Target, a bacterial quinol monooxygenase: MSDSKLYVIARVIASIDRIEETRELMVSLLEPTRRENGCIRYDLFQNRENPAEFTFIEEWQDQASLDAHLASPHIRDAIAKLPSLFVSGPVITLYDPVS

Starting binder, a 126-residue nanobody: QVQLQESGGGLVAAGGSLRLSCAASGNGRNEWTQGWYRQAPGKERELVASIIGPRIMEYADSVKGRFTISRDNAKNTVYLAMASLKPEDTAVYYCAAMYKMIHTLEPVQWRFEAYWGQGTQVTVSS

Here is the predicted structure of the unmutated complex.
């Protein structure tokens, strides 16, 4: 378990009047996260039909790498700001690849 | 389910101090963050200070060195000690907590929900 890769999808739905601020915050996470040990994939998408919805598609080497990510300074900063930016809380889901 | 009640606001002279309290009722054992946000007239609501998990504190730059966030787990209460208050600290202060809601029957899905207090006015006179 601890050595298995983790596939993560994280979704955030911003308040309609905070979309640009949320986008800037989410984009700011890309470079620091991609430099973390154990970050294999960290990509951000904005829903074409609902611009308030942002989705991260992530791949982590192991649980320890994901835990370190969630404790990182850039994630702590983002977490502190999220309550003022979102309508719906973040939803984070782990997946298994089917192929 | 979770309800947040702020107290401790009021009128205070510049240079003075206040302590805000935010008592949580309900089962708040799975909180991810609890913190203070403020909104001055005509401005967006902004972070003041937050506790993330058991011991990580984040502060807005404008309050570092003057404000201290702390927590009393036995009372489910978070405090904001404000010292060296300035007129620009005048705002409605809101307590908010974000809780990790765990889905049953993994695969693991974490849903985070925020709860807000009604706000308490802090007015700092020059």
């Amino acid at each position: 378990m601890s050595d298995s890769k983790l596939y993560v999808i994280a979704r955030v739905i911003a308040s309609i009047d905070r979309i640009e601020e949320t986008r800037e915050l989410m984009v700011s996470l890309l470079e620091p996260t991609r430099r973390e040990n154990g970050c294999i994939r960290y990509d951000l998408f904005q829903n074409r039909e609902n611009p308030a919805e942002f989705t991260f598609i992530e791949e982590w080497q192991d649980q320890a790498s994901l835990d370190a990510h969630l404790a990182s300074p850039h994630i702590r900063d983002a977490i502190a700001k999220l309550p003022s930016l979102f309508v719906s809380g973040p939803v984070i889901t782990l997946y298994d690849p089917v192929s | 389910q979770v309800q947040l009640q702020e107290s401790g606001g009021g009128l205070v002279a510049a240079g003075g101090s206040l302590r805000l309290s935010c008592a949580a009722s309900g089962n708040g054992r799975n909180e991810w963050t609890q913190g203070w946000y403020r909104q001055a007239p005509g401005k967006e609501r902004e972070l003041v200070a937050s506790i993330i998990g058991p011991r990580i504190m984040e502060y807005a730059d404008s309050v570092k060195g003057r404000f201290t966030i702390s927590r009393d787990n036995a009372k489910n209460t978070v405090y904001l000690a404000m010292a060296s208050l300035k007129p620009e600290d005048t705002a409605v202060y809101y307590c908010a907590a974000m809780y990790k809601m765990i889905h049953t029957l993994e695969p693991v899905q974490w849903r985070f929900e925020a709860y807000w207090g009604q706000g308490t006015q802090v007015t700092v006179s020059s």

The site combines a helical surface, including target Arg76, Ile79, Ala80 and Pro83, with a loop and strand running through target Pro90 to Leu94. The nanobody meets the helical part with CDR1, CDR2, framework residues and CDR3's Met98, while its CDR3 residues 108 to 112 pair with the strand. Numbering is sequential along each chain, rather than by an antibody scheme. All structures and outcomes here come from computation, not experiment.

## Variant 1

Q: Is Gly53Arg + Val108Ser + Trp110Ile predicted to bind better or worse than the starting design?

A: Better, and it becomes the running best. CDR3 positions 108 and 110 keep their backbone hydrogen bonds to target Leu94 and Ile92, although the tryptophan's packing disappears. In CDR2, Arg53 only grazes target Arg76. The large ring seems dispensable, but these contacts do not explain the gain.

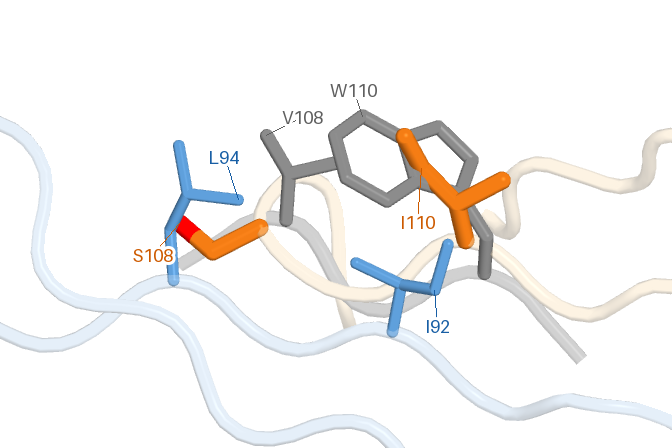
Trp110Ile and Val108Ser beside target Ile92 and Leu94, with old side chains gray, new ones orange and target residues blue. The close-ups each come from a single predicted structure, whose polar contacts are dashed; the text counts only contacts that most of the models share.

## Variant 2

Q: Would Trp32Lys + Ile52Lys + Ile110Gly be expected to raise or lower binding?

A: Lower it sharply, with no reliable pose. Binder Trp32 normally rests against target Leu70 and Ile79, and binder Ile52 against target Arg76. Lysines may suit neither the greasy patch nor the positive arginine, and glycine may loosen the strand pairing.

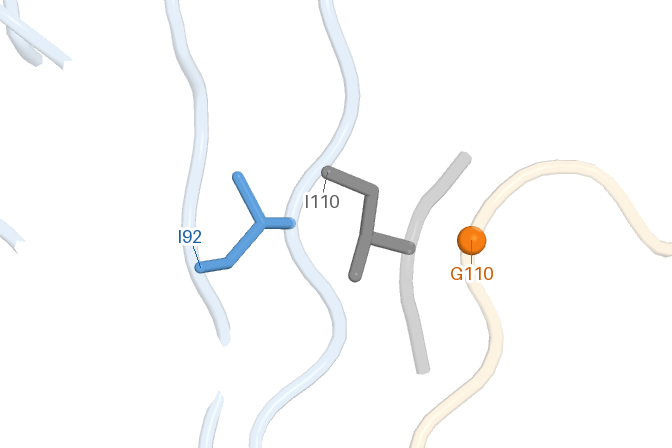
Ile110Gly near target Ile92, laid onto the earlier pose.

## Variant 3

Q: What is the expected effect of Ser50Asn + Ser108Val?

A: It is expected to diminish binding greatly, and no dependable complex emerges. Val108 merely restores a starting residue that paired with target Leu94. Suspicion therefore falls on CDR2's Asn50, which may fit poorly where serine sits beside target Ala80.

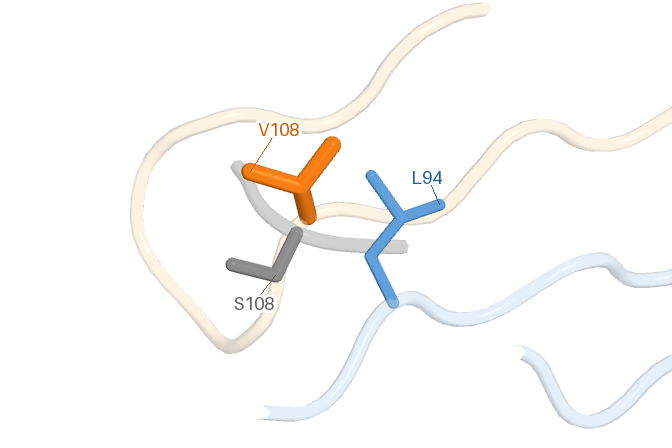
Ser108Val beside target Leu94.

## Variant 4

Q: Does Arg53Leu + Pro54Val + Arg111Asn improve the modelled fit?

A: No, predicted binding worsens greatly and the pose is uncertain. Binder Arg53 and Pro54 only skim target Arg76, whereas binder Arg111 lies against target Val91. Losing that packing or proline's rigidity in CDR2 could be responsible.

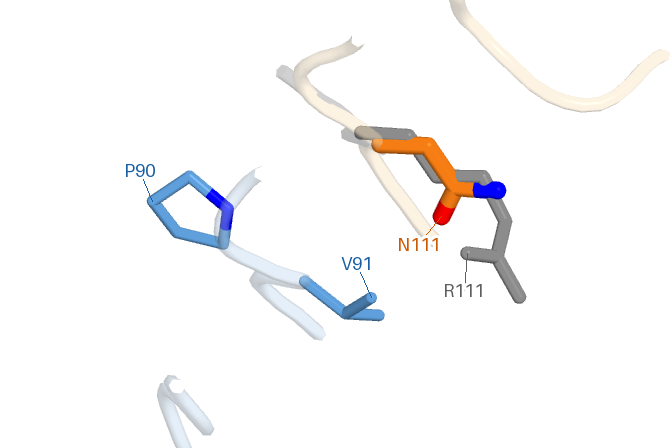
Arg111Asn near target Pro90 and Val91.

## Variant 5

Q: For predicted binding, is Thr33Leu + Met98Ile an upgrade or a downgrade?

A: A downgrade. CDR1's Leu33 gains packing against target Ile79 and Ala80. However, binder Met98 reaches target Leu82, Pro83 and Phe86, while isoleucine meets target Ile79 and Pro83. The shorter, branched side chain probably fits this hydrophobic patch less well.

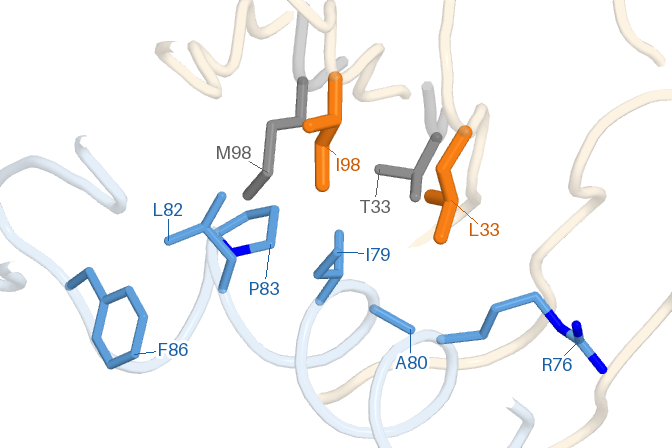
Met98Ile and Thr33Leu among target Ile79, Ala80, Leu82, Pro83 and Phe86.

## Variant 6

Q: Is Met98Gln + Ala114Val likely to hurt the interaction?

A: Yes, it is predicted to hurt badly, leaving no convincing pose. Both original CDR3 residues touch target Phe86. Glutamine brings a polar amide to a nonpolar patch, and valine may crowd it.

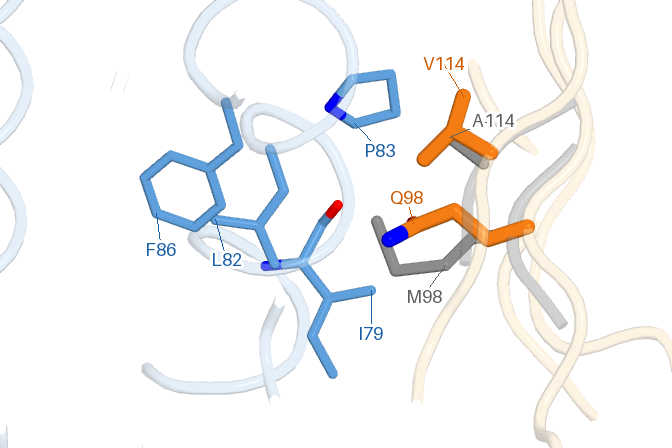
Met98Gln and Ala114Val near target Ile79, Leu82, Pro83 and Phe86.

## Variant 7

Q: Should Ser50Gly + Glu58Arg bind better or worse than the running best?

A: Far worse in prediction, with the placement unresolved. CDR2's Glu58 lies near target Asp77, so reversing its charge looks attractive. Yet target Arg76 could repel an arginine, and both substitutions may disturb the fit around target Ala80.

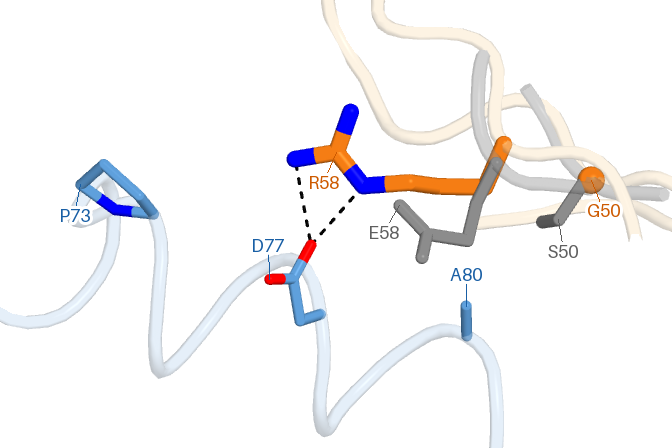
Glu58Arg and Ser50Gly near target Pro73, Asp77 and Ala80.

## Variant 8

Q: Would Gln109Thr + Arg111Ile + Phe112Ile be expected to raise or lower binding?

A: Neither; predicted binding is about the same, so the running best stands. Binder Thr109 keeps the hydrogen bond to target Thr93, and binder Ile111 still covers target Val91. Binder Ile112 retains the backbone bond to target Pro90 but loses target Ile92. This stretch seems to tolerate new side chains that preserve its pairing.

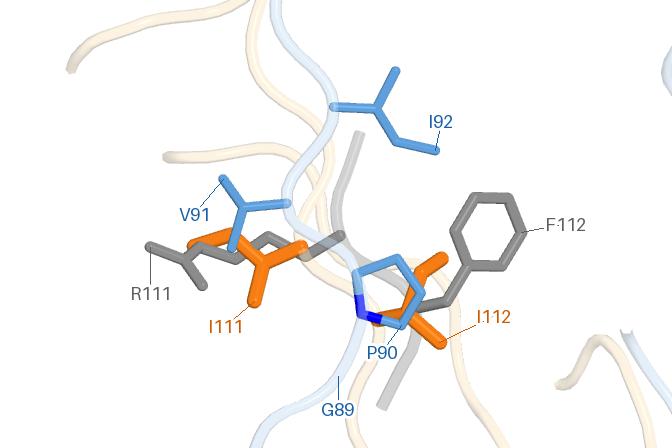
Phe112Ile and Arg111Ile along target Gly89 to Ile92.

## Variant 9

Q: What effect is expected from Met98Asn + Gln109Thr?

A: Binding is expected to diminish. Binder Thr109 again bonds to target Thr93, but the short, polar Asn98 only brushes target Ile79 and Pro83. Losing methionine's hydrophobic packing is the likelier cause.

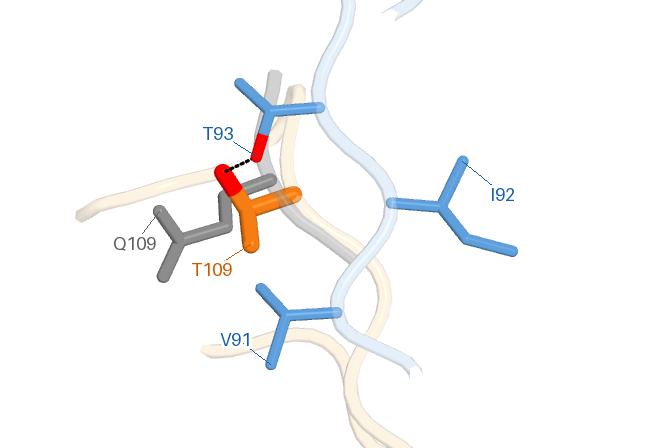
Gln109Thr beside target Val91, Ile92 and Thr93.

## Variant 10

Q: Does Gln109Lys + Arg111Thr + Phe112Arg improve complementarity?

A: No, computed binding worsens severely, without a trustworthy pose. Binder Phe112 normally sits against nonpolar target Pro90 and Ile92, probably a poor home for a charge. The other substitutions may also disrupt contacts with target Val91 and Thr93.

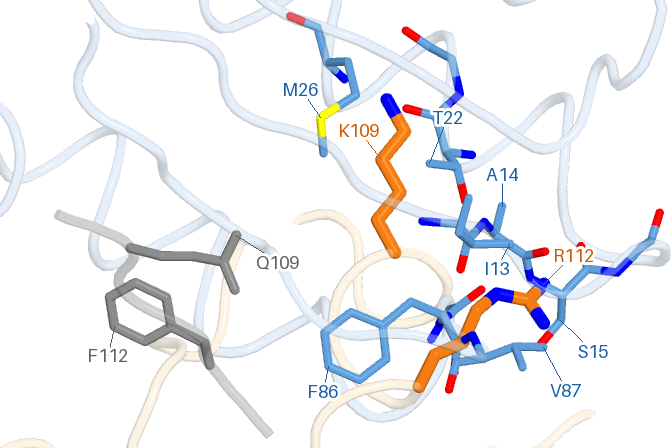
Phe112Arg and Gln109Lys laid onto the earlier pose, with target residues including Leu85, Phe86 and Val87.

## Variant 11

Q: Is Ile52Phe + Gln109Thr a predicted upgrade or downgrade?

A: An upgrade, and both substitutions carry forward. Binder Phe52 keeps the contact with target Arg76, which now forms a salt bridge with binder Glu58. Binder Thr109 preserves the bond to target Thr93. A flat ring suits arginine's flat charged group, which may explain the gain, though neither substitution is tested alone.

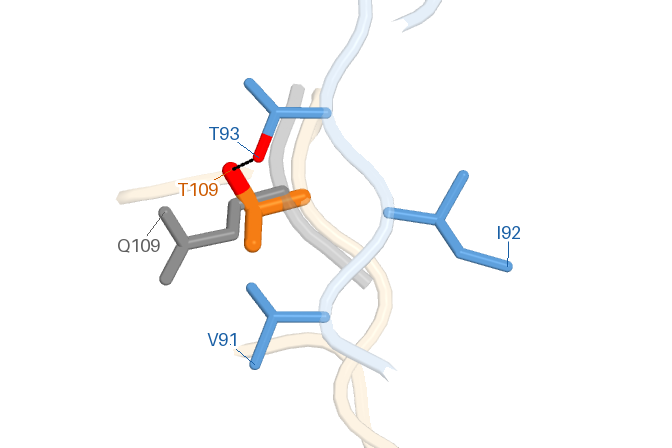
Gln109Thr alongside target Val91, Ile92 and Thr93.

## Variant 12

Q: Is Trp32Leu + Thr109Met + Phe112Gly likely to hurt the interaction?

A: Yes, the predicted damage is large, and no clear pose remains. Methionine lacks threonine's hydroxyl for bonding to target Thr93, and glycine has no side chain to cover target Pro90 and Ile92. Leucine may also reach target Leu70 and Ile79 less well than tryptophan.

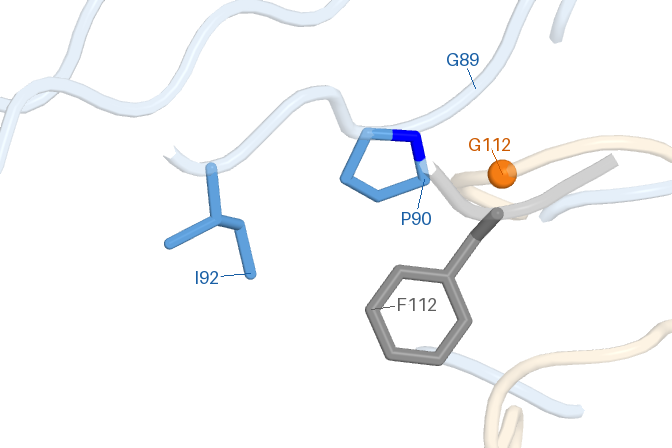
Phe112Gly near target Gly89, Pro90 and Ile92, laid onto the earlier pose.

## Variant 13

Q: Is Ile56Gly + Phe112Leu predicted to bind better or worse than the running best?

A: Better, making it the new running best. Binder Leu112 keeps its backbone bond and packing with target Pro90, though it loses target Ile92. In CDR2, Gly56 largely releases target Arg76, while binder Phe52 gains target Ile79 and Ala80. Removing the isoleucine may let that ring settle against the helix.

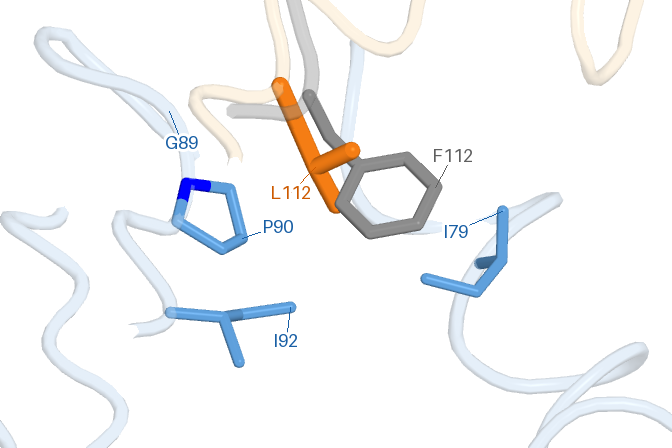
Phe112Leu near target Ile79, Gly89, Pro90 and Ile92.

## Variant 14

Q: Would Trp32Tyr + Met98Phe + Arg111Ile be expected to raise or lower binding?

A: Lower it greatly, most likely. The pose shifts: binder Phe98 meets target Arg76 and Ile79, abandoning target Pro83 and Phe86, and binder Tyr32 moves to target Ala71. Framework Tyr37 loses its hydrogen bond to target Ala80. The rigid ring may not fit where methionine does.

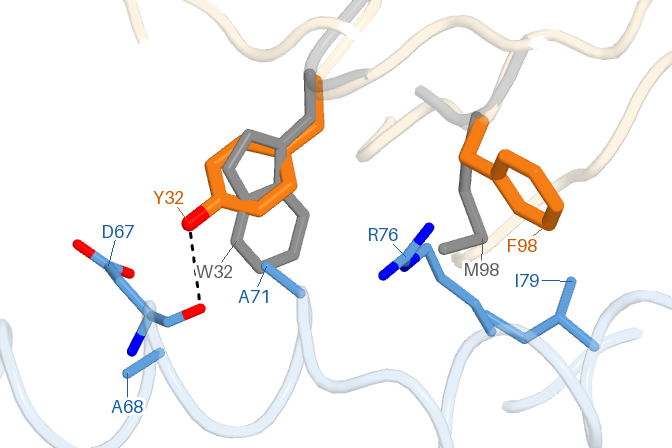
Met98Phe and Trp32Tyr near target Ala71, Arg76 and Ile79, with the earlier binder overlaid.

## Variant 15

Q: What is the expected effect of Pro54Asp + Met98Phe?

A: It is expected to diminish binding greatly. Binder position 54 makes no lasting contact before or after. The pose shifts again, with binder Phe98 against target Arg76 and Ile79 and binder Tyr37 losing its hold. The repeated pattern points to Met98Phe.

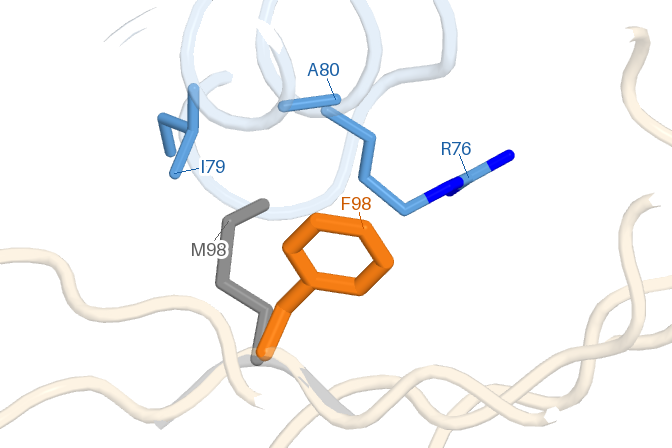
Met98Phe near target Arg76, Ile79 and Ala80, with the earlier binder overlaid.

## Variant 16

Q: Does Phe52Gly + Met57Tyr improve complementarity?

A: No, modelled binding becomes far worse. Glycine gives up the ring's contacts with target Arg76, Ile79 and Ala80, while binder position 57 has no stable contact either way. The loss of that packing probably drives the drop.

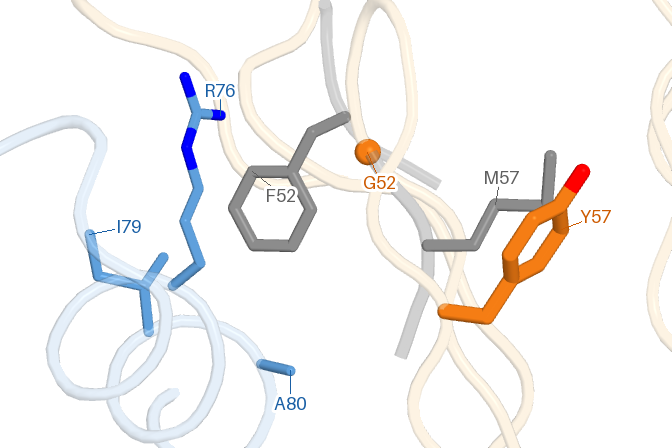
Phe52Gly and Met57Tyr with target Arg76, Ile79 and Ala80.

## Variant 17

Q: For predicted binding, is Thr33Glu + Ile110Phe + Leu112Gly an upgrade or a downgrade?

A: A large downgrade, with no credible pose. Binder Glu33 brings charge near hydrophobic target Ile79, and glycine removes the side chain lying against target Pro90. Either could matter more than binder Phe110, since the starting design accommodates tryptophan there.

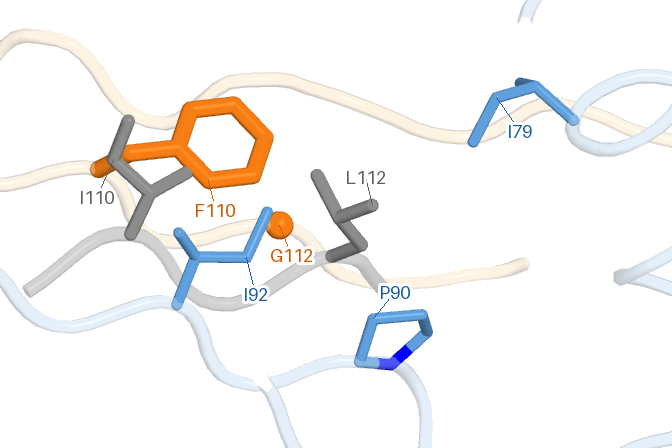
Ile110Phe and Leu112Gly near target Ile79, Pro90 and Ile92, laid onto the earlier pose.

## What the predictions favor

The overall best is variant 13, predicted to bind far better than the start. It carries Ile52Phe + Gly53Arg + Ile56Gly + Val108Ser + Gln109Thr + Trp110Ile + Phe112Leu.

Final sequence: QVQLQESGGGLVAAGGSLRLSCAASGNGRNEWTQGWYRQAPGKERELVASIFRPRGMEYADSVKGRFTISRDNAKNTVYLAMASLKPEDTAVYYCAAMYKMIHTLEPSTIRLEAYWGQGTQVTVSS

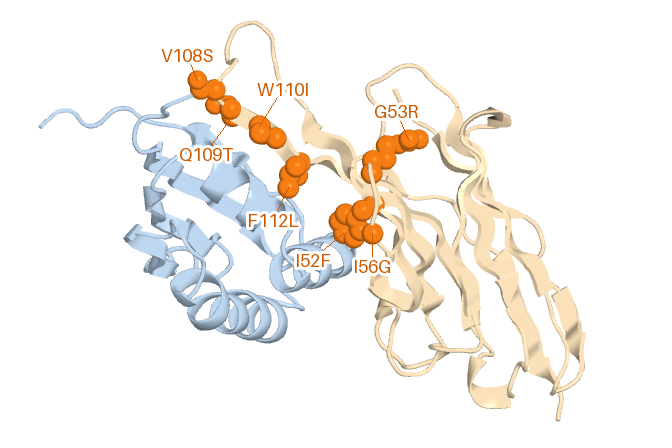
The final complex, with the target pale blue, the binder pale orange and side chains that differ from the start as orange spheres.

On the helical surface, the predictions favor an aromatic ring at binder position 52, spanning target Arg76, Ile79 and Ala80, and flexible, nonpolar methionine at 98, reaching target Ile79, Pro83 and Phe86. Binder Trp32, Tyr37, Ser50 and Glu58 support this patch.

Along the strand, they favor intact backbone pairing through binder positions 108, 110 and 112, without needing large rings. Position 109 suits a hydrogen-bonding partner for target Thr93, 111 a side chain that covers target Val91, and 112 a hydrophobic one such as leucine.

Because every variant combines substitutions, these preferences are inferences. They argue against polar, branched or aromatic replacements for binder Met98, and against glycine or positive charge at binder positions 52 and 112.